# Fitting a minibinder to a bacterial four-helix bundle

The target, a bacterial four-helix bundle protein: MGAEIRSHRDLRVWQLGMDLAEKIYAVTAAFPRDELYGLTSQLRRAATSIPANIAEGNARHSTREYARHISIALGSLCEVETFLELSQRLKYGDAHAIAQSLTQLAGEGRMLRGLHKSLLTKLRPTTGPNHQPPATSHQPPATSHQPPATSH

The starting binder, 64 residues long: GEEEEEEREELESTIRKLEAFLEKLEEKVEAAENDPDVPEYIKAGLNAALYFIQQLLEYLRQRQ

In silico complex, binder last:
């Protein structure tokens, strides 16, 4: 019996994203109180956006919408990386915990980039002899199915 | 007094660190915007971080 993917909770990328968000909350608890509505709040928002967008994307039946949410998660990952690096320069929090968080973030980034690339590959039409919109197609409801417009 | 002077020196040190970080981040953003191979989500993430750090720096400068 192998693990079966039934919801975002079974996705390793989501599980690690949740672990990362929990780590960011713990790390920022040691930040100066003056930053509660500044850097702390921004780090926590960006960190929680990662698993939230993974879950939202996984719930979509559209490969295009899934890819869009993963790209949003990747943007948030970039924010977290930048804010953690700033935190190091400001000497906020525990240096070892921040370094561990950056390592976890890098691993999450590699998984998200791989997932994003895979989703984009599913969306790219081949440059082969013919690519037609699905006129009578039975494609999954993953992308728009725009019937050919009646031209004038 | 001595406590107030130490707090002022810490604020000035933080501002200098933010200014140095911001300068490097601005260079990174410009390089990304000029590189057609950089994905849009990277540009969006970097610009969001840039905007926030600029606002943080402005806030701290007003406290000097």
């Amino acid at each position: 019996m192998g693990a079966e993917i039934r919801s975002h909770r079974d996705l390793r990328v989501w599980q690690l994203g949740m672990d990362l968000a929990e780590k960011i909350y713990a790390v920022t608890a040691a930040f100066p109180r003056d930053e509660l509505y500044g850097l702390t709040s921004q780090l926590r928002r960006a960190a929680t956006s990662i698993p939230a967008n993974i879950a939202e994307g996984n719930a979509r039946h559209s490969t295009r919408e899934y890819a869009r949410h993963i790209s949003i998660a990747l943007g948030s990952l970039c924010e977290v990386e930048t804010f953690l690096e700033l935190s190091q320069r400001l000497k906020y929090g525990d240096a070892h915990a921040i370094a561990q968080s950056l390592t976890q973030l890098a691993g999450e980034g590699r998984m998200l980039r791989g997932l994003h690339k895979s989703l984009l590959t599913k969306l790219r039409p081949t440059t082969g002899p013919n690519h037609q919109p699905p006129a009578t197609s039975h494609q999954p409801p993953a992308t728009s199915h725009q019937p050919p417009a009646t031209s004038h | 007094g001595e406590e107030e002077e130490e707090e002022r020196e810490e604020l000035e040190s933080t501002i200098r660190k933010l200014e140095a970080f911001l300068e490097k981040l601005e260079e990174k953003v410009e390089a990304a915007e000029n590189d057609p191979d950089v994905p849009e989500y990277i540009k969006a993430g970097l610009n969001a971080a840039l905007y926030f750090i600029q606002q943080l720096l402005e806030y701290l400068r007003q406290r000097q």

The site centers on a helical stretch of the target from Ser71 to Leu90, where nonpolar Leu74, Cys78, Phe83 and Leu86 lie among charged Glu79, Glu85 and Arg89. The binder meets it with two helices. Structures and binding effects here are computed, and none has been checked by experiment. Every mutant is made from, and compared with, the incumbent, the best binder so far.

## 1. Lys24→Glu

Lys24, on the binder's first helix, places its positive charge near target Arg89. Glutamate here is predicted to help binding, and the mutant becomes the incumbent. Glu24 forms a salt bridge with Arg89, which may contribute, although this comparison cannot establish charge as the cause.

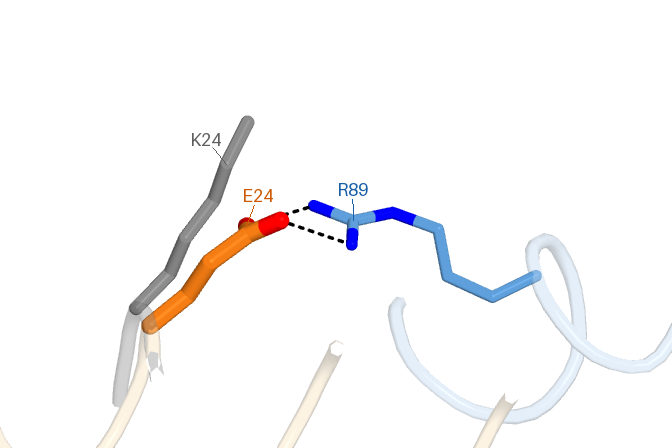
Lys24→Glu beside Arg89, with the old side chain gray, the new one orange and target residues blue. Dashes in these pictures mark polar contacts in a single prediction; the description keeps to bonds found in a majority of the models.

## 2. Glu24→Tyr

Glu24 pairs with target Arg89. With tyrosine, modeled binding is probably looser than the incumbent's. The ring lies against target Glu85 and Arg89 and hydrogen-bonds to Glu85, but these contacts apparently do not replace what glutamate supplies.

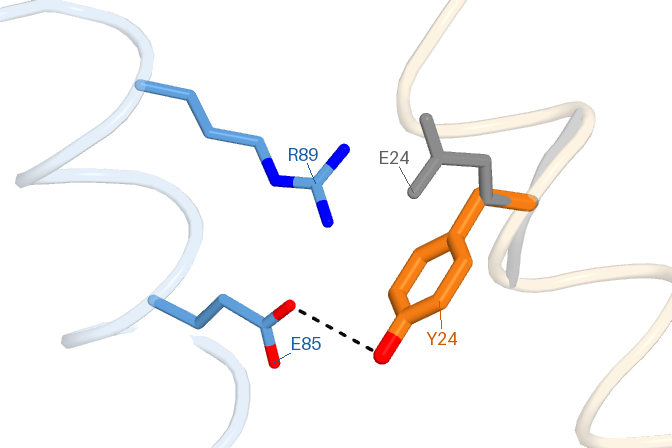
Glu24→Tyr with target Glu85 and Arg89.

## 3. Phe21→Leu/Glu24→Leu/Gly45→Ala/Leu56→Phe

On the first helix, Phe21 rests against target Thr82, Glu85, Leu86 and Arg89, and Glu24 holds its salt bridge. On the second, Gly45 grazes target Gly75, Cys78 and Glu79, while Leu56 skims target Glu35. Together the mutations produce a large predicted loss in binding. No reliable bound arrangement emerges, and no single mutation can be blamed.

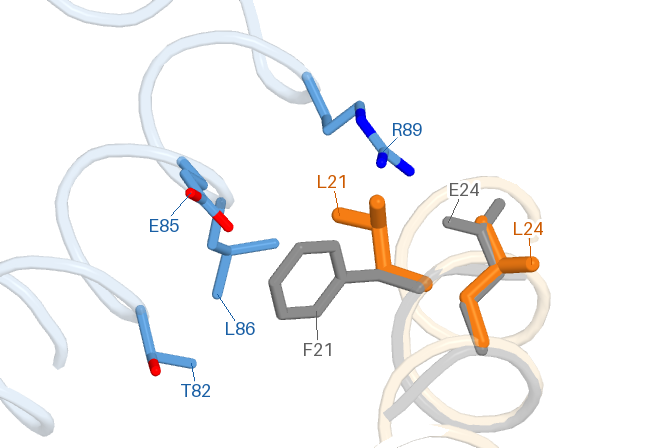
Phe21→Leu/Glu24→Leu, laid onto the earlier pose, with target Thr82, Glu85, Leu86 and Arg89.

## 4. Ala48→Tyr

Ala48, on the second helix, touches target Glu79. Predicted binding under this mutation is roughly preserved, and the incumbent stays. Tyr48 reaches target Gln42, Arg45, Glu79 and Phe83 and hydrogen-bonds to Gln42. The position evidently has room, but more contact need not mean more affinity.

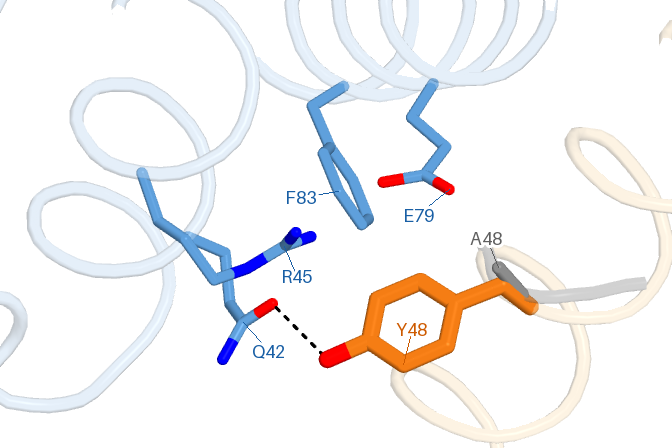
Ala48→Tyr among target Gln42, Arg45, Glu79 and Phe83.

## 5. Leu46→Tyr

Leu46, on the second helix, sits against target Cys78. With tyrosine, computed binding deteriorates sharply. Tyr46 still meets Cys78, and binder Lys28 gains a salt bridge with target Glu85, so the contacts do not explain the loss. The larger, more polar ring may simply fit less well.

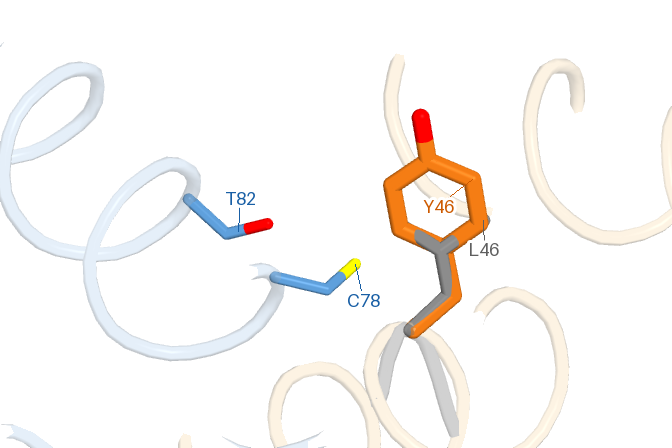
Leu46→Tyr near target Cys78 and Thr82.

## 6. Tyr41→Ile

Tyr41, early in the second helix, lies against target Ser71, Leu74 and His116. Isoleucine is predicted to hurt binding badly. The mutant has no dependable placement, perhaps because a short aliphatic side chain cannot span the surface that tyrosine covers.

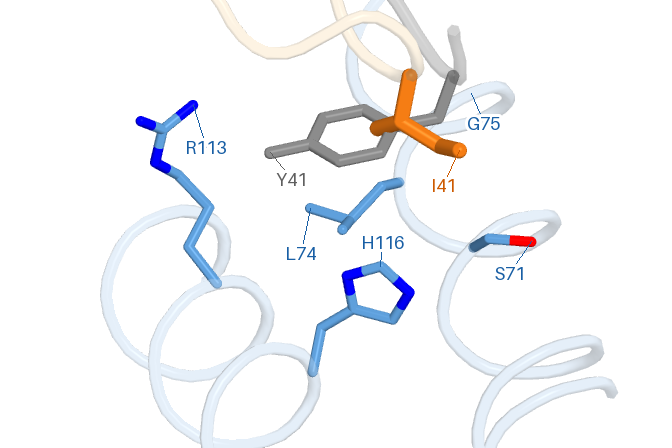
Tyr41→Ile with target Ser71, Leu74, Gly75, Arg113 and His116.

## 7. Thr14→Val/Leu18→Val/Phe21→Trp/Tyr41→Asn

On the first helix, Thr14 brushes target Leu90 and Tyr92, and Leu18 touches target Leu86. Phe21 and Tyr41 make the contacts already described. This mutant is expected to bind far more loosely than the incumbent. Its position on the target is uncertain. Replacing both aromatic residues could be responsible, but the effects cannot be separated.

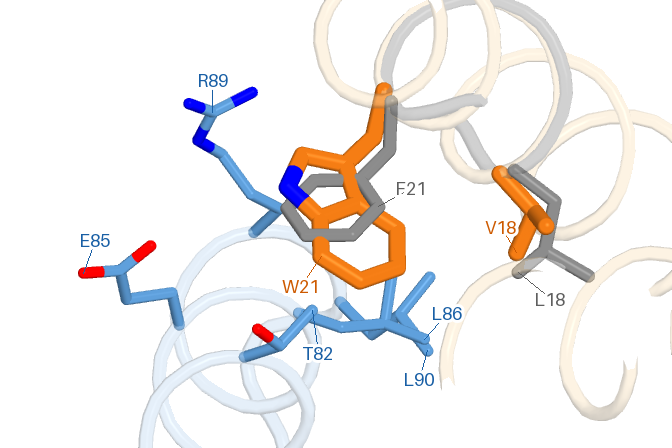
Phe21→Trp/Leu18→Val, laid onto the earlier pose, with target Thr82, Glu85, Leu86, Arg89 and Leu90.

## 8. Phe21→Leu

Phe21 covers the target patch from Thr82 to Arg89. Introduced alone, leucine produces a large loss in predicted binding. No convincing complex results, suggesting that hydrophobicity is insufficient and the ring's breadth and shape matter. This mutation could by itself account for mutant 3.

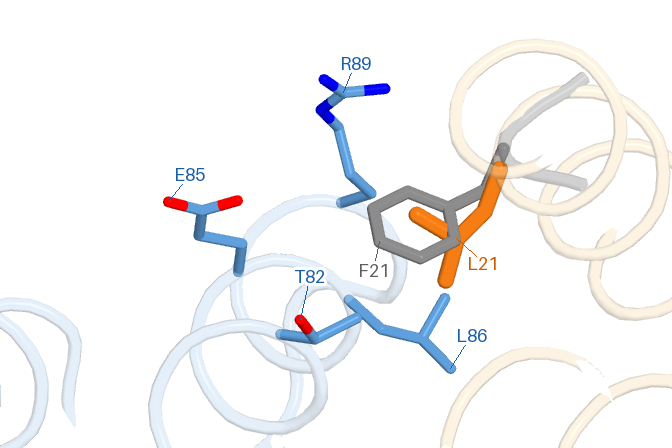
Phe21→Leu, laid onto the earlier pose, with target Thr82, Glu85, Leu86 and Arg89.

## 9. Glu24→Ile

Glu24 is the partner of target Arg89. Under isoleucine, modeled binding is severely impaired. Ile24 hardly reaches Arg89, and a new salt bridge from binder Lys28 to target Glu85 does not compensate. A branched, nonpolar residue seems ill suited to these charged surroundings.

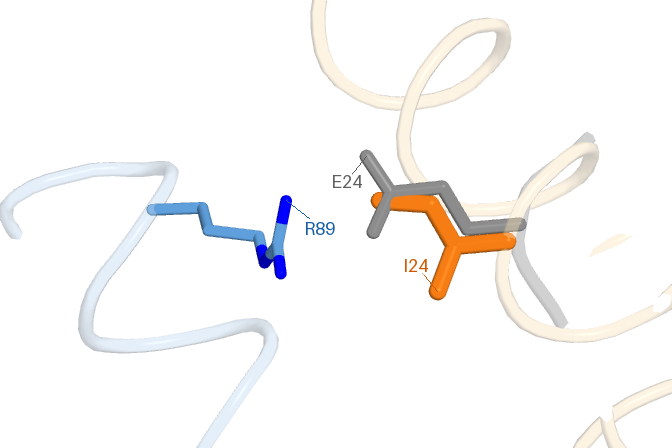
Ile and Glu at binder position 24, beside target Arg89.

## 10. Ala49→Gly

Ala49, midway along the second helix, nestles against target Thr82 and Phe83. With glycine, predicted binding falls steeply. The model cannot place this mutant with confidence. Removing the methyl group probably leaves a gap, and glycine also tends to destabilize helices.

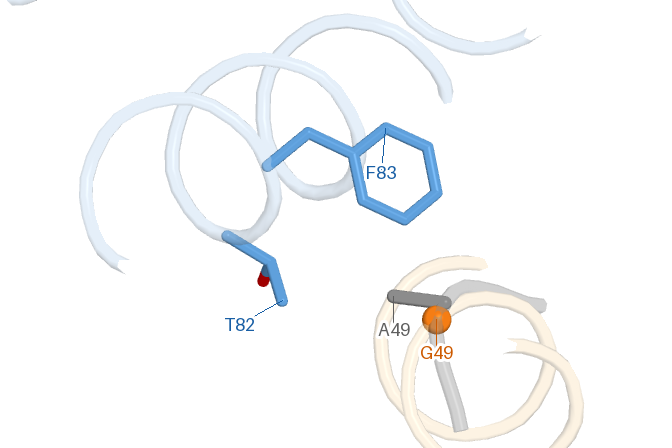
Ala49→Gly against target Thr82 and Phe83.

## 11. Leu18→Val/Lys28→Met/Gly45→Gln/Ile53→Val

Leu18 touches target Leu86, and Lys28, further along the first helix, skims target Glu85. Gly45 faces the target near Gly75, while Ile53, on the second helix, meets target Phe83 and Leu86. The combination is predicted to hurt binding greatly. No trustworthy pose remains. The valines may thin the packing, or glutamine may crowd the target helix.

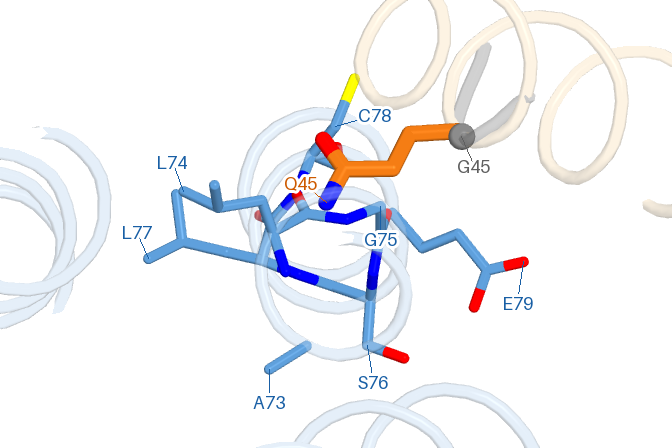
Gly45→Gln, laid onto the earlier pose, facing target Ala73 through Glu79.

## 12. Leu18→Ala/Phe21→Tyr/Glu24→Lys/Phe52→Val

Leu18, Phe21 and Glu24 line the target's Thr82–Arg89 stretch. Phe52, on the second helix, contacts target Gly38, Leu39, Gln42 and Phe83. Computed binding is probably far looser than the incumbent's. The bound arrangement is unresolved. The mutant reverses the first mutation and shrinks two nonpolar side chains, leaving several possible causes.

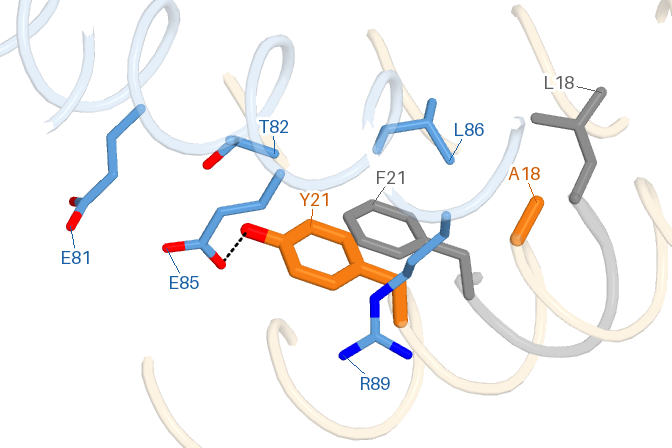
Phe21→Tyr/Leu18→Ala with target Glu81, Thr82, Glu85, Leu86 and Arg89.

## 13. Ile42→Thr

Binder Ile42, on the second helix, leans on target Cys78. Threonine produces a predicted gain in binding, and this mutant becomes the incumbent. Thr42 only grazes Cys78, so the contacts do not explain the gain. A smaller side chain might let its neighbors settle more comfortably.

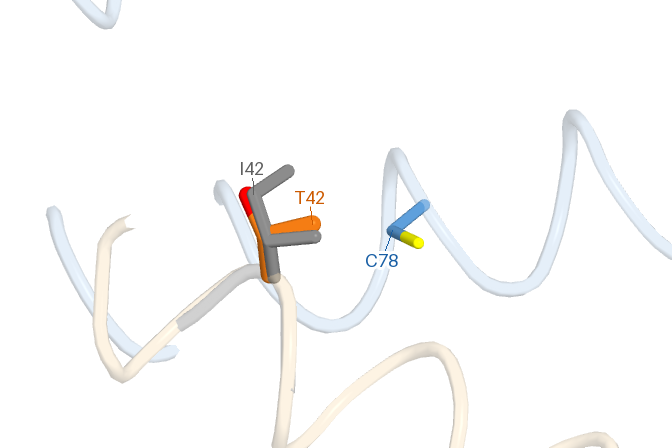
Ile42→Thr beside target Cys78.

## 14. Arg8→Met/Ala48→Asn/Phe52→Ile/Glu58→Ala

Arg8 and Glu58, on the first and second helices respectively, make no lasting target contact. Ala48 touches target Glu79, and Phe52 spans target Gly38, Leu39, Gln42 and Phe83. Modeled binding is improved, and all four mutations pass into the new incumbent.

The binder shifts on the target. Asn48 hydrogen-bonds to Glu79, which binder Ala49 now also touches. Ile52 keeps Gln42 and Phe83, while binder Leu56 takes over Gly38 and Leu39. Met8 and Ala58 stay clear of the interface. The rearrangement may underlie the gain, but no mutation earns individual credit.

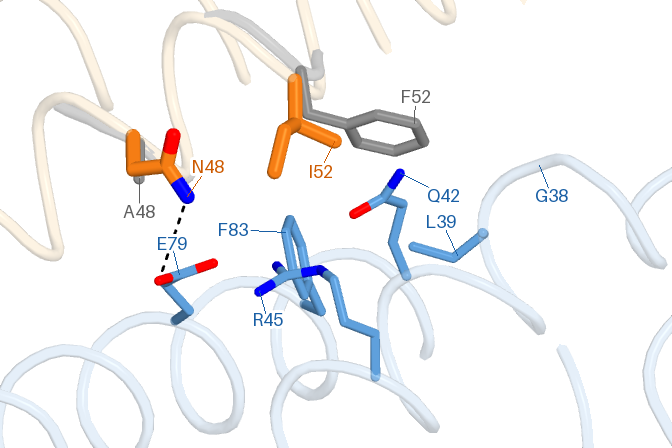
Phe52→Ile/Ala48→Asn with target Gly38, Leu39, Gln42, Arg45, Glu79 and Phe83.

## 15. Leu56→Thr

Leu56 now rests on target Gly38 and Leu39. With threonine, predicted binding weakens. Thr56 makes no sustained contact, and the incumbent's salt bridge from binder Arg63 to target Asp34 disappears. Leucine's nonpolar reach probably holds this end of the helix in place.

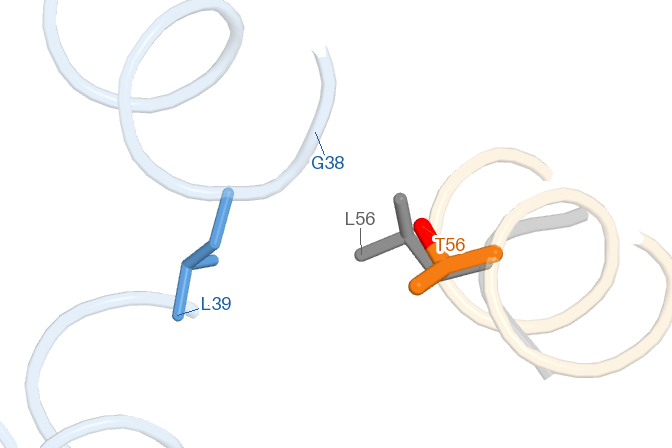
Leu56→Thr near target Gly38 and Leu39.

## 16. Thr14→Gly/Leu18→Met/Phe21→Met/Glu24→Asn

Thr14 and Leu18 now both touch the target only lightly, around Leu90 and Leu86, while Phe21 and Glu24 retain their partners. These mutations are predicted to hurt binding severely. Gly14 and Met18 remain marginal, Met21 keeps only target Leu86 and Arg89, and Asn24 scarcely meets Arg89. Reduced coverage at positions 21 and 24 is a plausible cause, though not an isolated one.

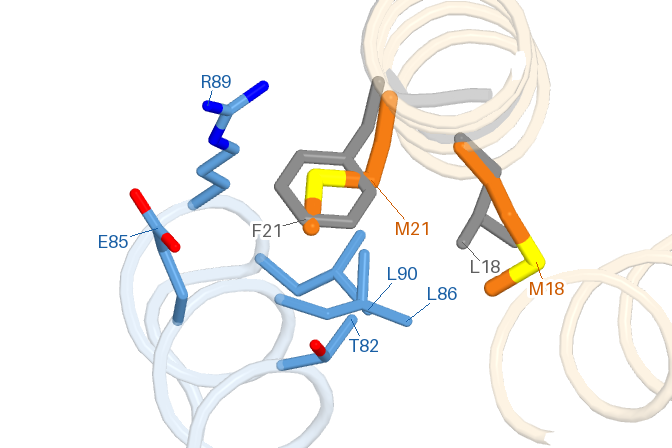
Phe21→Met/Leu18→Met, with the old binder laid onto the new pose, near target Thr82, Glu85, Leu86, Arg89 and Leu90.

## 17. Tyr41→Leu

Tyr41 still lies against target Ser71, Leu74 and His116. With leucine, the binder is expected to hold far more loosely. The pose moves, bringing Leu41 to target Arg68, Ser71 and Ile72, while binder Leu56 and Arg63 lose their partners. As with isoleucine, the result suggests that tyrosine helps position the whole helix.

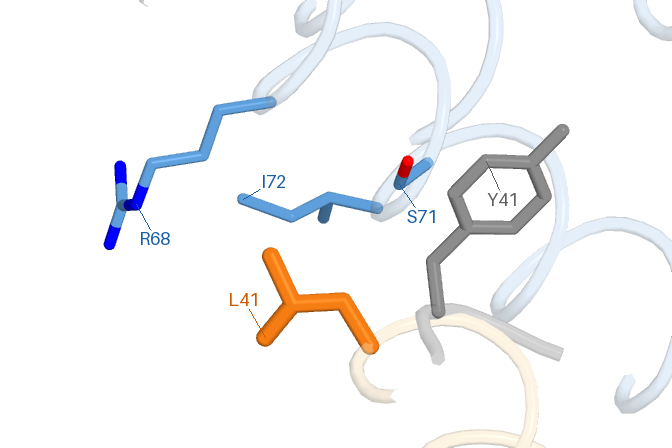
Tyr41→Leu, with the old binder laid onto the new pose, near target Arg68, Ser71 and Ile72.

## 18. Glu24→Arg

Glu24 maintains its salt bridge with target Arg89. Arginine produces essentially no net change in predicted binding, and the incumbent stays. Arg24 puts like charges close together, so the contacts do not explain this tolerance. The salt bridge appears dispensable in this background, and simple charge matching cannot account for position 24.

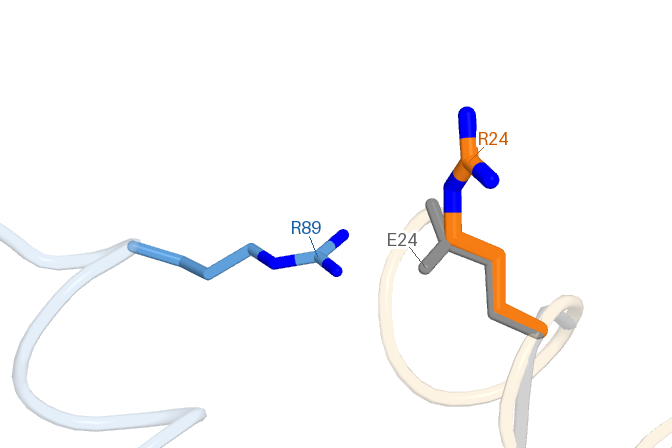
Glu24→Arg beside target Arg89.

## What the target wants

The best design is mutant 14, which carries Arg8→Met/Lys24→Glu/Ile42→Thr/Ala48→Asn/Phe52→Ile/Glu58→Ala. It has a confidently modeled interface and is predicted to bind far better than the starting binder.

Its sequence: GEEEEEEMEELESTIRKLEAFLEELEEKVEAAENDPDVPEYTKAGLNNALYIIQQLLAYLRQRQ

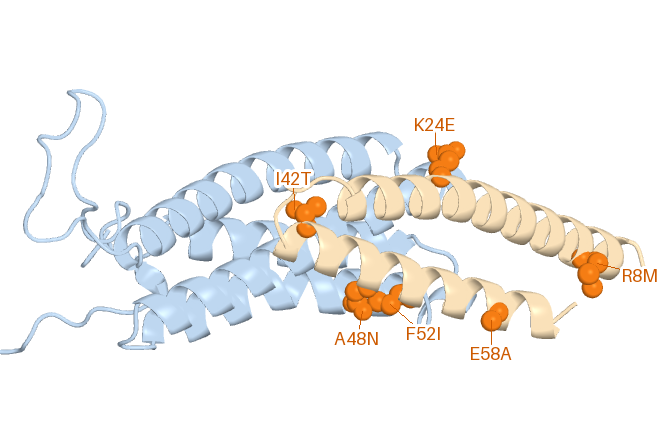
The final complex, with the target pale blue, the binder pale orange and side chains that differ from the start as orange spheres.

The predictions favor two aromatic anchors on the binder: Phe21 over the target's Thr82–Arg89 patch, and Tyr41 against target Ser71, Leu74 and His116. They also favor compact Ala49 against target Thr82 and Phe83, Leu46 on target Cys78, and nonpolar Leu56 on target Gly38 and Leu39. Binder Lys17, Leu25, Ile53 and Arg63 add contacts but are never tested alone.

Smaller, polar threonine is preferred to isoleucine at binder position 42. Position 48 accepts varied side chains, and Asn48 with Ile52 is supported only as part of a group. At position 24, glutamate and arginine do about equally well, although lysine trails glutamate.

The models argue against aliphatic replacements for either anchor, glycine at 49, tyrosine at 46, threonine at 56, and isoleucine or tyrosine at 24.